The target was large ribosomal subunit protein uL24 from Betaproteobacteria.

Target sequence: MNKIRTGDEVIVLTGIDKGKIGRVLARVDDSYLVVDGVSQVLRHERPDPHREKEGGIHSKTMPIHQSNVAIFNAGTGKADKVKIRILESGQRVRAYKSTGEEIARSEQ

Starting nanobody, numbered sequentially along the chain: QVQLVESGGGSVQAGGSLRLSCAASGSTFGIIIMGWYRQAPGKQRELVAAITNHGQTKYADFVKGRFTISRDNAKNTVYLQMNSLKPEDTAVYYCKAVSLYGSSPDSEYDYWGQGTQVTVSS

This is the structural model for those sequences.
């Protein structure tokens, strides 16, 4: 079960982006996430008339390993962990470990 | 260790403005978030505003555009500009810094200031 999902707000724990908060845009695989505004690189791209693309320098968001981010708990203002809770209905929900509050179902 | 010193609190009439400051000193290299919390008597401490080392801001819903958090990275100082103050904003305001010394949430450490009183009279 993936504890971090598309739509979650996460904070970067390591590297040049350490401390940056972003929303998960996509999960690439079991290990890698694309996070808005995180791990961006500048690419020089050549003109490509077949794609109606003018050349130049563009920003590209690269995947980041999920071990390098944590769920961000806005109520506590810091990084947290995800805990799975089973409701009396049998439904499984994600919760912030520190507060026990349910993590809102996002645009997943 | 991180030391936090708040200033700028005081008394003001409703509709007025105050600017809080919080200067961080000591081992500040690990700080990734600074922010302001408040606590009124008999109530739990609640987030007011936070700002990351990358300049991203978060505000509590009750702020509704009245407060602005900012930071001066060169001075390791954060500010809270409070406008359109209401009597319900009366509280002790605490500065908080969150340091991250490792690569896990278990490596987070919170540092708190001593608090500064804000009193808004009607």
């Amino acid at each position: 079960m993936n504890k971090i999902r598309t739509g979650d707000e996460v904070i970067v724990l390591t590297g040049i982006d350490k401390g940056k908060i972003g929303r998960v845009l996509a999960r690439v695989d079991d290990s890698y996430l694309v996070v808005d505004g995180v791990s961006q690189v500048l690419r020089h791209e050549r003109p490509d008339p077949h794609r109606e693309k003018e050349g130049g320098i563009h920003s590209k968001t690269m995947p980041i390993h999920q071990s390098n981010v944590a769920i961000f708990n806005a109520g506590t203002g810091k990084a947290d962990k995800v805990k799975i809770r089973i409701l009396e209905s049998g439904q499984r929900v994600r919760a912030y470990k520190s507060t026990g509050e349910e993590i809102a179902r996002s645009e997943q | 260790q991180v030391q936090l010193v708040e200033s700028g609190g005081g008394s003001v009439q409703a509709g007025g403005s105050l600017r809080l400051s919080c200067a961080a000193s000591g081992s500040t290299f690990g700080i990734i978030i600074m922010g302001w919390y408040r606590q009124a008597p008999g109530k739990q401490r609640e987030l007011v505003a936070a700002i990351t080392n990358h300049g991203q801001t978060k505000y509590a819903d009750f702020v509704k555009g009245r407060f602005t958090i900012s930071r001066d990275n060169a001075k390791n100082t954060v500010y809270l500009q409070m406008n359109s103050l209401k009597p319900e904003d009366t509280a002790v305001y605490y500065c908080k810094a969150v340091s991250l010394y490792g690569s896990s949430p278990d490596s987070e450490y919170d540092y708190w200031g001593q608090g500064t009183q804000v009193t808004v009279s009607s």

All structures and binding outcomes described here were predicted by computation, and none was measured in an experiment.

The first round put leucine in place of the nanobody's Asp110, in CDR3, and predicted binding was weaker. The aspartate had lain against target Lys78 and formed a salt bridge with it. The variant could not be placed reliably, but leucine carries no charge, so losing that pairing was the likely cost.

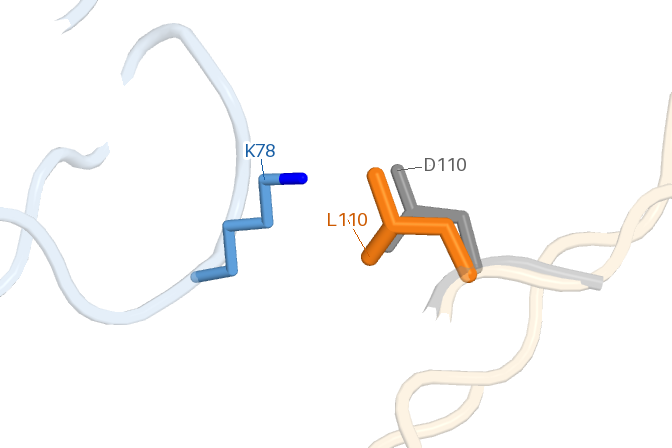
Leucine in place of Asp110 near target Lys78, overlaid on the earlier pose, with the old side chain gray, the new one orange and target residues blue. Only one of the repeated predictions is pictured each time, with dashes for its possible hydrogen bonds; the text follows the consensus of the predictions, so the two can differ.

With proline in place of Leu100 and isoleucine in place of Ser104, both in CDR3, predicted binding weakened, and the pose was uncertain. Leu100 had rested on target Leu13 and Lys18 and hydrogen-bonded to the latter through its own backbone, whereas Ser104 only grazed the target. Proline restricts the backbone and lacks an amide hydrogen, which may have disturbed this arrangement.

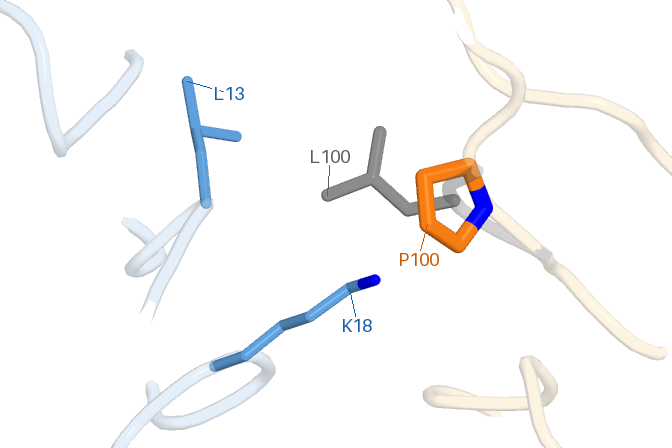
Proline in place of Leu100, overlaid on the earlier pose, with target Leu13 and Lys18.

Phenylalanine in place of Ile32 (CDR1), serine in place of Lys96 and glycine in place of Ser104 (both CDR3) left predicted binding about the same. Ile32 had contacted target Lys18 and Gly19, and Lys96 had hydrogen-bonded to the backbone of target Thr76. Without a dependable pose, it was unclear what replaced these contacts. The starting design remained the running best.

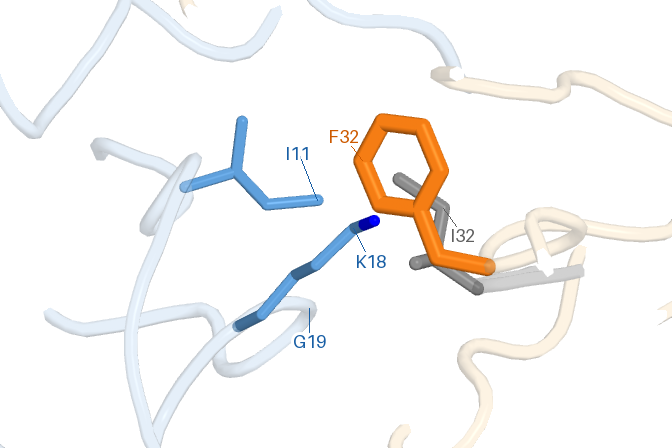
Phenylalanine in place of Ile32, with target Ile11, Lys18 and Gly19.

Round four combined valine in place of Ile32 with two CDR2 changes, tyrosine in place of Asn53 and glutamate in place of Gln56. Predicted binding was weaker. Asn53 and Gln56 had hydrogen-bonded to the target backbone at Lys18 and Ile21, respectively. The new pose was unresolved, but a bulky ring and a carboxylate might both substitute poorly for those amides.

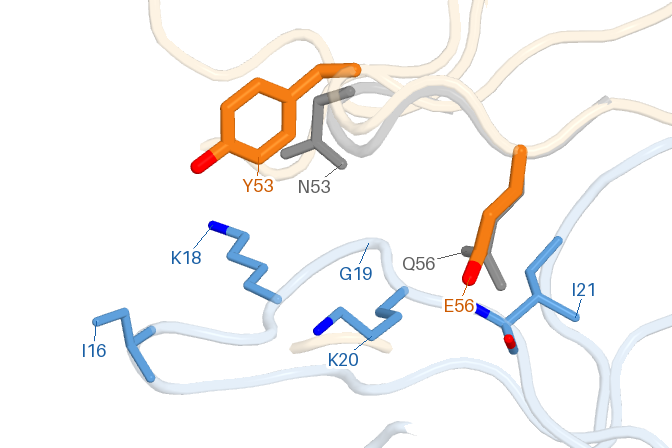
Glutamate in place of Gln56 and tyrosine in place of Asn53, overlaid on the earlier pose, with target Ile16 and Lys18 through Ile21.

Glutamine in place of Glu108, in CDR3, made predicted binding much stronger and gave a new running best. Like the glutamate, it lay against target Lys78 and Ala79 and hydrogen-bonded to the Ala79 backbone, while the nanobody's Lys58 gained a contact with target Ile21. Such similar contacts did not explain the size of the gain. Possibly a neutral amide, able to donate as well as accept hydrogen bonds, suited the target backbone better than a charge.

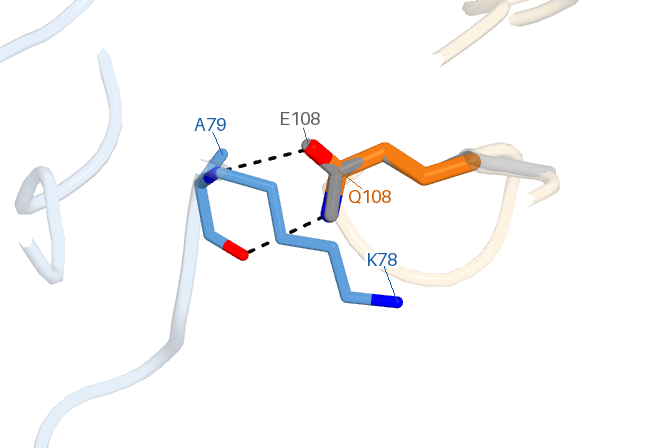
Glutamine in place of Glu108, with target Lys78 and Ala79.

The sixth round introduced arginine in place of Lys58 (CDR2) and tryptophan in place of Leu100, and predicted binding was stronger. Arginine kept the salt bridge with target Glu9 and the contact with Ile21, and also nestled against Glu9. Tryptophan preserved the leucine's contacts and added a hydrogen bond to the backbone of target Leu13, although the nanobody's Ile32 and His54 lost some packing. Either change could have helped, and both entered the running best.

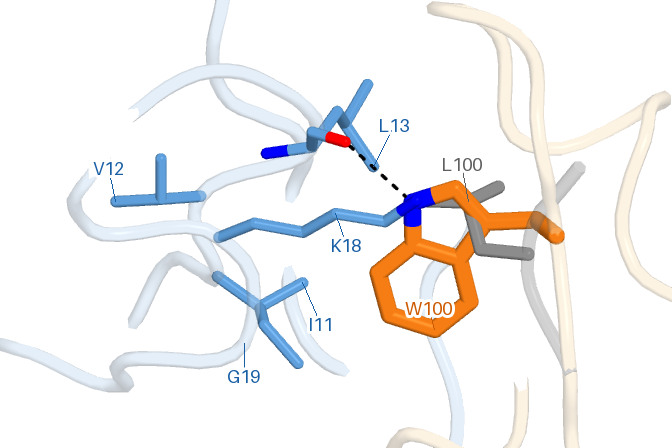
Tryptophan in place of Leu100, with target Ile11 through Leu13, Lys18 and Gly19.

Histidine in place of Ile32, together with aspartate in place of Val98 (CDR3), gave much weaker predicted binding. Histidine still met target Lys18, but aspartate only brushed target Lys78, on which the valine had rested, and formed no salt bridge. The nanobody's Lys96 lost its bond to target Thr76 and sat near the like charge of Lys78. This suggested that position 98 needed nonpolar contact with the lysine more than an opposite charge.

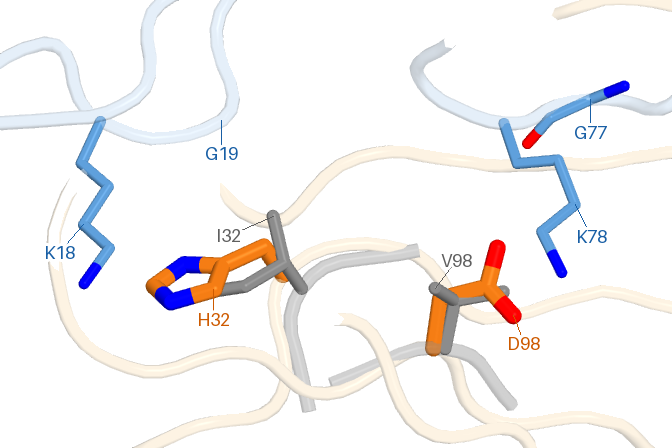
Histidine in place of Ile32 and aspartate in place of Val98, with target Lys18, Gly19, Gly77 and Lys78.

Asparagine in place of Thr52 (CDR2) and leucine in place of Trp100 produced little difference in predicted binding. Position 52 exchanged packing against target Ile21 for a hydrogen bond to the Gly19 backbone, and the nanobody's His54 gained one to the backbone of target Asp17. Meanwhile, the tryptophan's bond to target Leu13 disappeared, as did the contacts of framework Tyr37 with target Thr76. Gains and losses apparently balanced, and the running best stood.

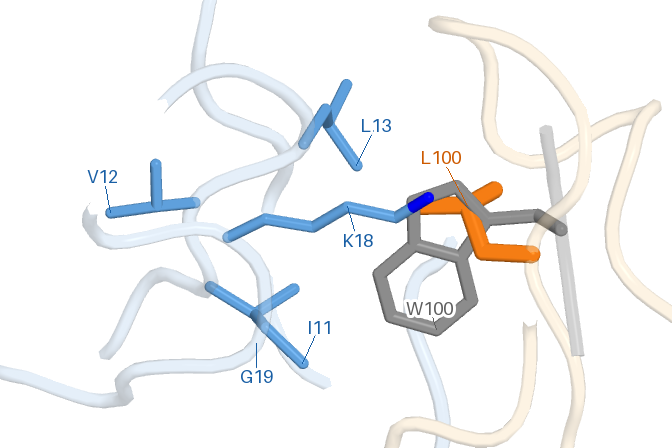
Leucine in place of Trp100, with target Ile11 through Leu13, Lys18 and Gly19.

Round nine again put asparagine in place of Thr52 and leucine in place of Trp100, now with aspartate in place of Gly30 (CDR1). Predicted binding strengthened, and all three changes were carried forward. Gly30 had made no lasting contact, whereas the aspartate formed a salt bridge with target Lys18. The other contacts changed as in round eight, so the comparison pointed to this new charge pair as the source of the gain.

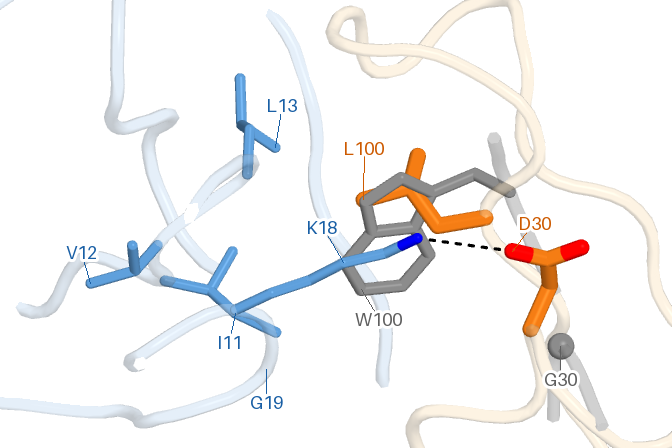
Leucine in place of Trp100 and aspartate in place of Gly30, with target Ile11 through Leu13, Lys18 and Gly19.

Arginine in place of both Gly102 and Pro105, in CDR3, left predicted binding much weaker and the pose unsettled. Gly102 had scarcely reached target Leu13, but Pro105 had fitted against target Ala70, Ala79, Asp80 and Lys81. Long, positive side chains probably suited this lysine-flanked surface poorly.

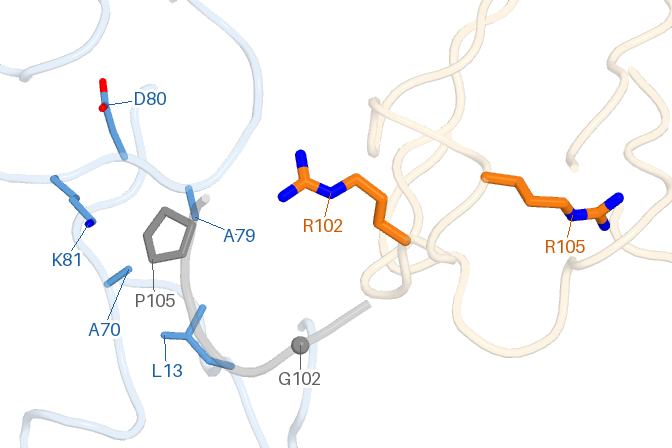
Arginine in place of Pro105 and Gly102, overlaid on the earlier pose, with target Leu13, Ala70 and Ala79 through Lys81.

When aspartate in place of Leu100 was paired with serine in place of Gly102, predicted binding weakened. Aspartate kept the backbone hydrogen bond and packing with target Lys18 but lost target Leu13, and the serine made no consistent contact. The salt bridge from the nanobody's Asp30 also broke. Since leucine and tryptophan had both reached Leu13, position 100 seemed to need hydrophobic bulk.

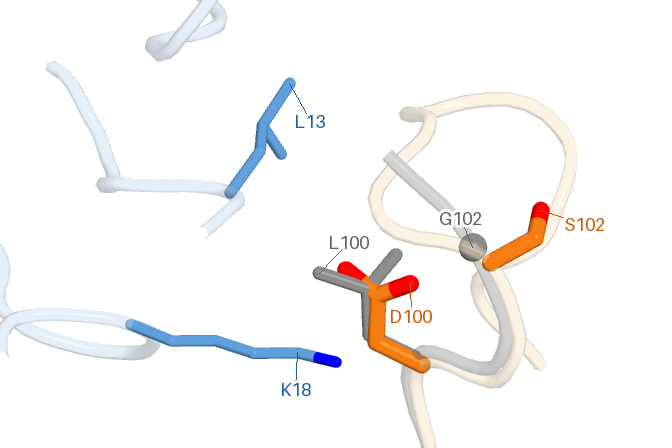
Aspartate in place of Leu100 and serine in place of Gly102, with target Leu13 and Lys18.

Round twelve tested asparagine in place of Arg58 and tyrosine in place of Gln108, and predicted binding was far weaker. No reliable pose emerged. Asparagine could not reproduce the arginine's salt bridge with target Glu9, and tyrosine may have been too large where glutamine had bonded to the backbone of target Ala79.

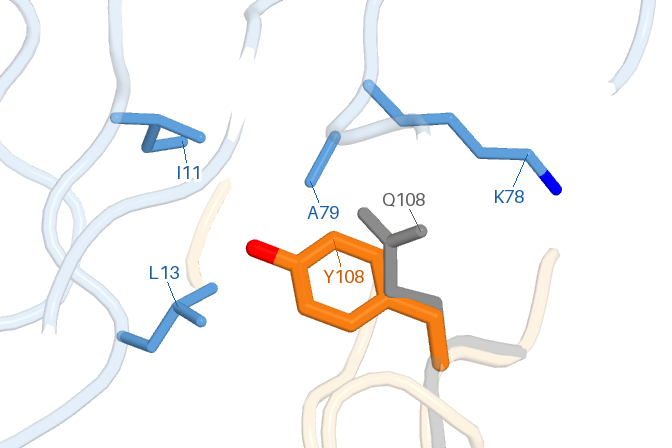
Tyrosine in place of Gln108, overlaid on the earlier pose, with target Ile11, Leu13, Lys78 and Ala79.

Leucine in place of Asn52, arginine in place of Gln56 and histidine in place of Ser103 (CDR3) greatly weakened predicted binding, leaving the pose in doubt. Ser103 had been peripheral, but the two amides had hydrogen-bonded to the target backbone at Gly19 and Ile21. Leucine's side chain cannot make such a bond, and arginine may have been repelled by target Lys20.

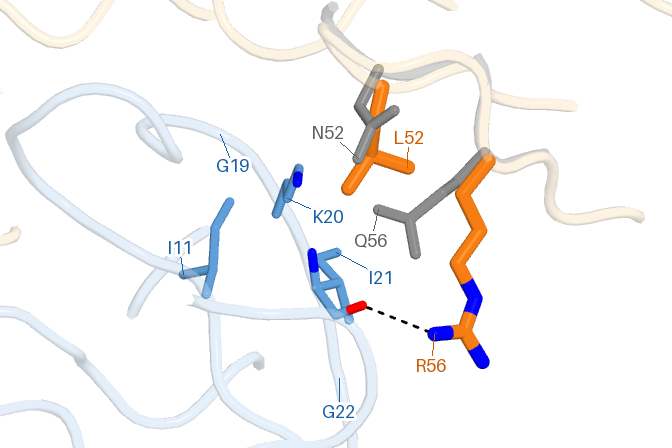
Arginine in place of Gln56 and leucine in place of Asn52, with target Ile11 and Gly19 through Gly22.

With glutamine in place of Asn53 and tryptophan in place of Gln108, predicted binding was much weaker. The original residues had bonded to the target backbone at Lys18 and Ala79, and their larger replacements yielded no trustworthy pose. The result echoed that with tyrosine at 108, although neither ring was tested alone.

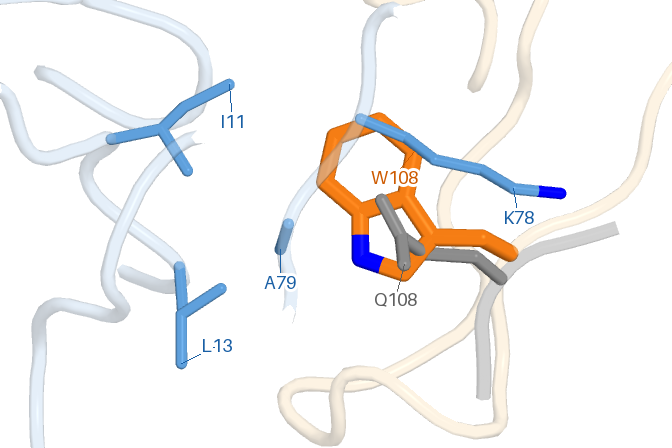
Tryptophan in place of Gln108, with target Ile11, Leu13, Lys78 and Ala79.

Round fifteen put valine in place of Asn53, proline in place of Arg58 and leucine in place of Asp110. Predicted binding became far weaker. The hydrogen bond to target Lys18 and the salt bridges with target Glu9 and Lys78 were all lost, and the nanobody shifted. Valine found no regular partner, proline met target Thr6 and Leu25, and leucine met target Ser59, suggesting that the polar contacts had helped fix the orientation.

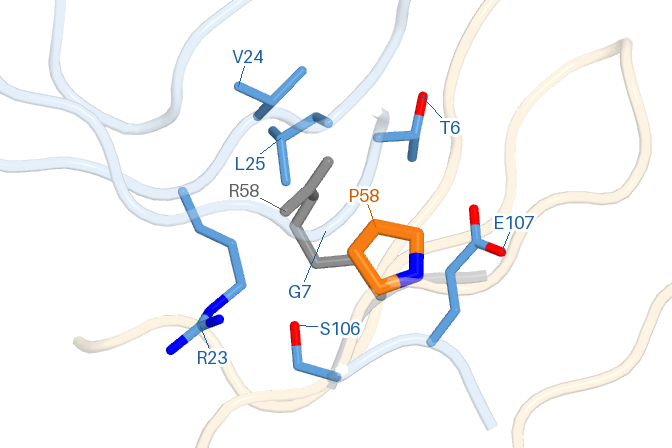
Proline in place of Arg58, with the earlier binder overlaid on the new pose, near target Thr6, Gly7 and Arg23 through Leu25.

Aspartate in place of His54 (CDR2), tyrosine in place of Gln56 and glutamine in place of Val98 also led to much weaker predicted binding. His54 had lain along the target's Asp17 to Lys20 stretch, bonding to its backbone, while Gln56 had held target Ile21 and Val98 had touched target Lys78. The variant's placement was uncertain, though an aspartate near target Asp17 might have been repelled.

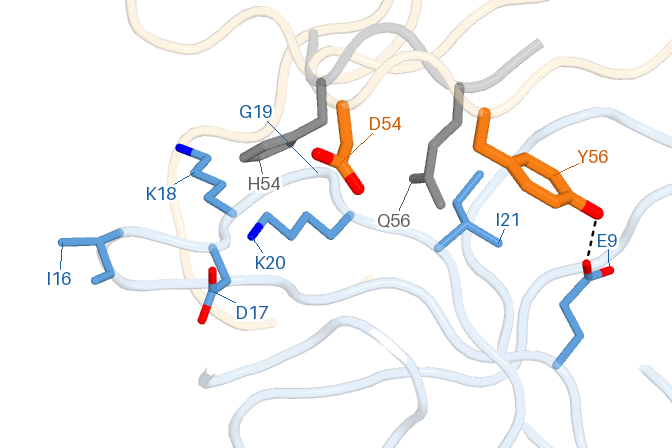
Aspartate in place of His54 and tyrosine in place of Gln56, with target Glu9 and Ile16 through Ile21.

Proline in place of Val98, on its own, made predicted binding far weaker. Proline still lay against target Lys78, and although the nanobody's His54 lost its bond to target Asp17, small contacts appeared elsewhere. The contacts thus explained little. Proline may instead have strained the base of CDR3.

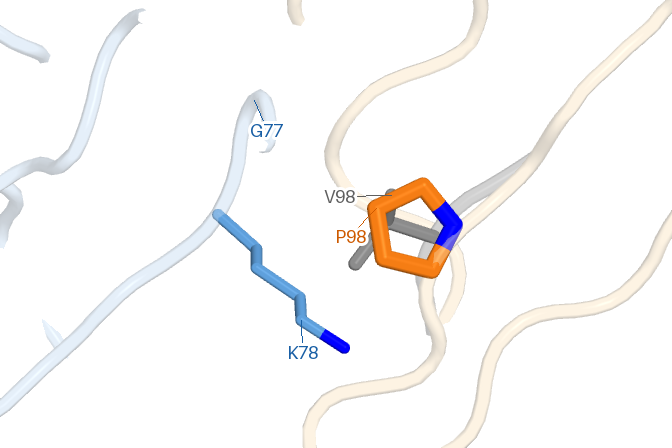
Proline in place of Val98, with target Gly77 and Lys78.

Round eighteen brought glutamine in place of Asn52, asparagine in place of Gly102 and glutamine in place of Ser103, with much weaker predicted binding. Gln52 leaned on target Ile21 instead of bonding to Gly19, and the nanobody's His54 traded its bond to target Asp17 for one to Ile16. Asn102 made no persistent contact, and Gln103 gained a hydrogen bond to target Thr14. The longer amide may have displaced CDR2, but its effect was not isolated.

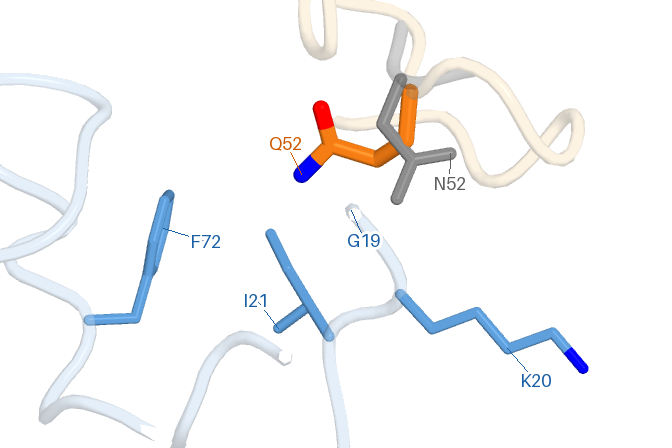
Glutamine in place of Asn52, with target Gly19 through Ile21 and Phe72.

Arginine in place of Asn52, tyrosine in place of His54 and glutamine in place of Asp106 (CDR3) left predicted binding much weaker, with no clear pose. The larger side chains may have crowded the target's Asp17 to Gly19 backbone, to which the originals had bonded, and neutral glutamine could not keep the aspartate's salt bridge with target Lys81.

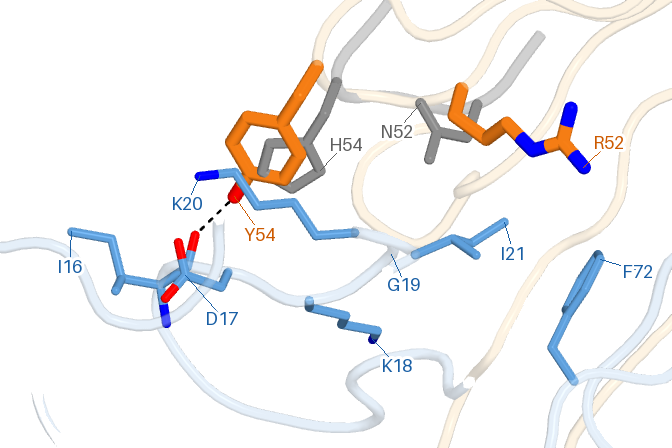
Tyrosine in place of His54 and arginine in place of Asn52, with target Ile16 through Ile21 and Phe72.

The overall best came from round nine and differed from the start in carrying Asp30, Asn52, Arg58 and Gln108. Its predicted binding was much stronger than the starting design's, and its interface was modelled with confidence.

Final sequence: QVQLVESGGGSVQAGGSLRLSCAASGSTFDIIIMGWYRQAPGKQRELVAAINNHGQTRYADFVKGRFTISRDNAKNTVYLQMNSLKPEDTAVYYCKAVSLYGSSPDSQYDYWGQGTQVTVSS

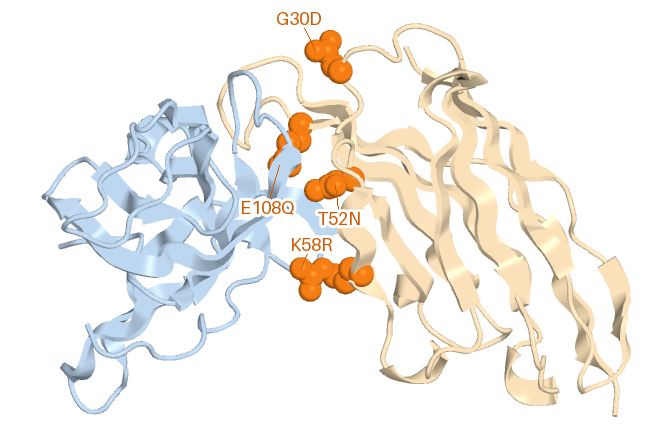
The whole final complex, with the target pale blue, the binder pale orange and side chains differing from the start as orange spheres.

The predictions favored a binder that paired charges with the target: aspartates at 30, 106 and 110 facing target Lys18, Lys81 and Lys78, and a basic residue at 58 facing target Glu9. Along the target backbone from Asp17 to Ile21, they favored the modestly sized hydrogen-bonding side chains of Asn52, Asn53, His54 and Gln56. At target Ala79, neutral Gln108 was clearly preferred to glutamate. Nonpolar contact came from the binder's Ile32, Val98 and Pro105, and from leucine or tryptophan at 100 against target Leu13. The predictions disfavored proline at 98 and, with less certainty because changes came together, aromatic rings at 108, bulkier CDR2 residues along the target backbone, aspartate at 98 or 100, added arginines in CDR3 and removal of the salt bridges.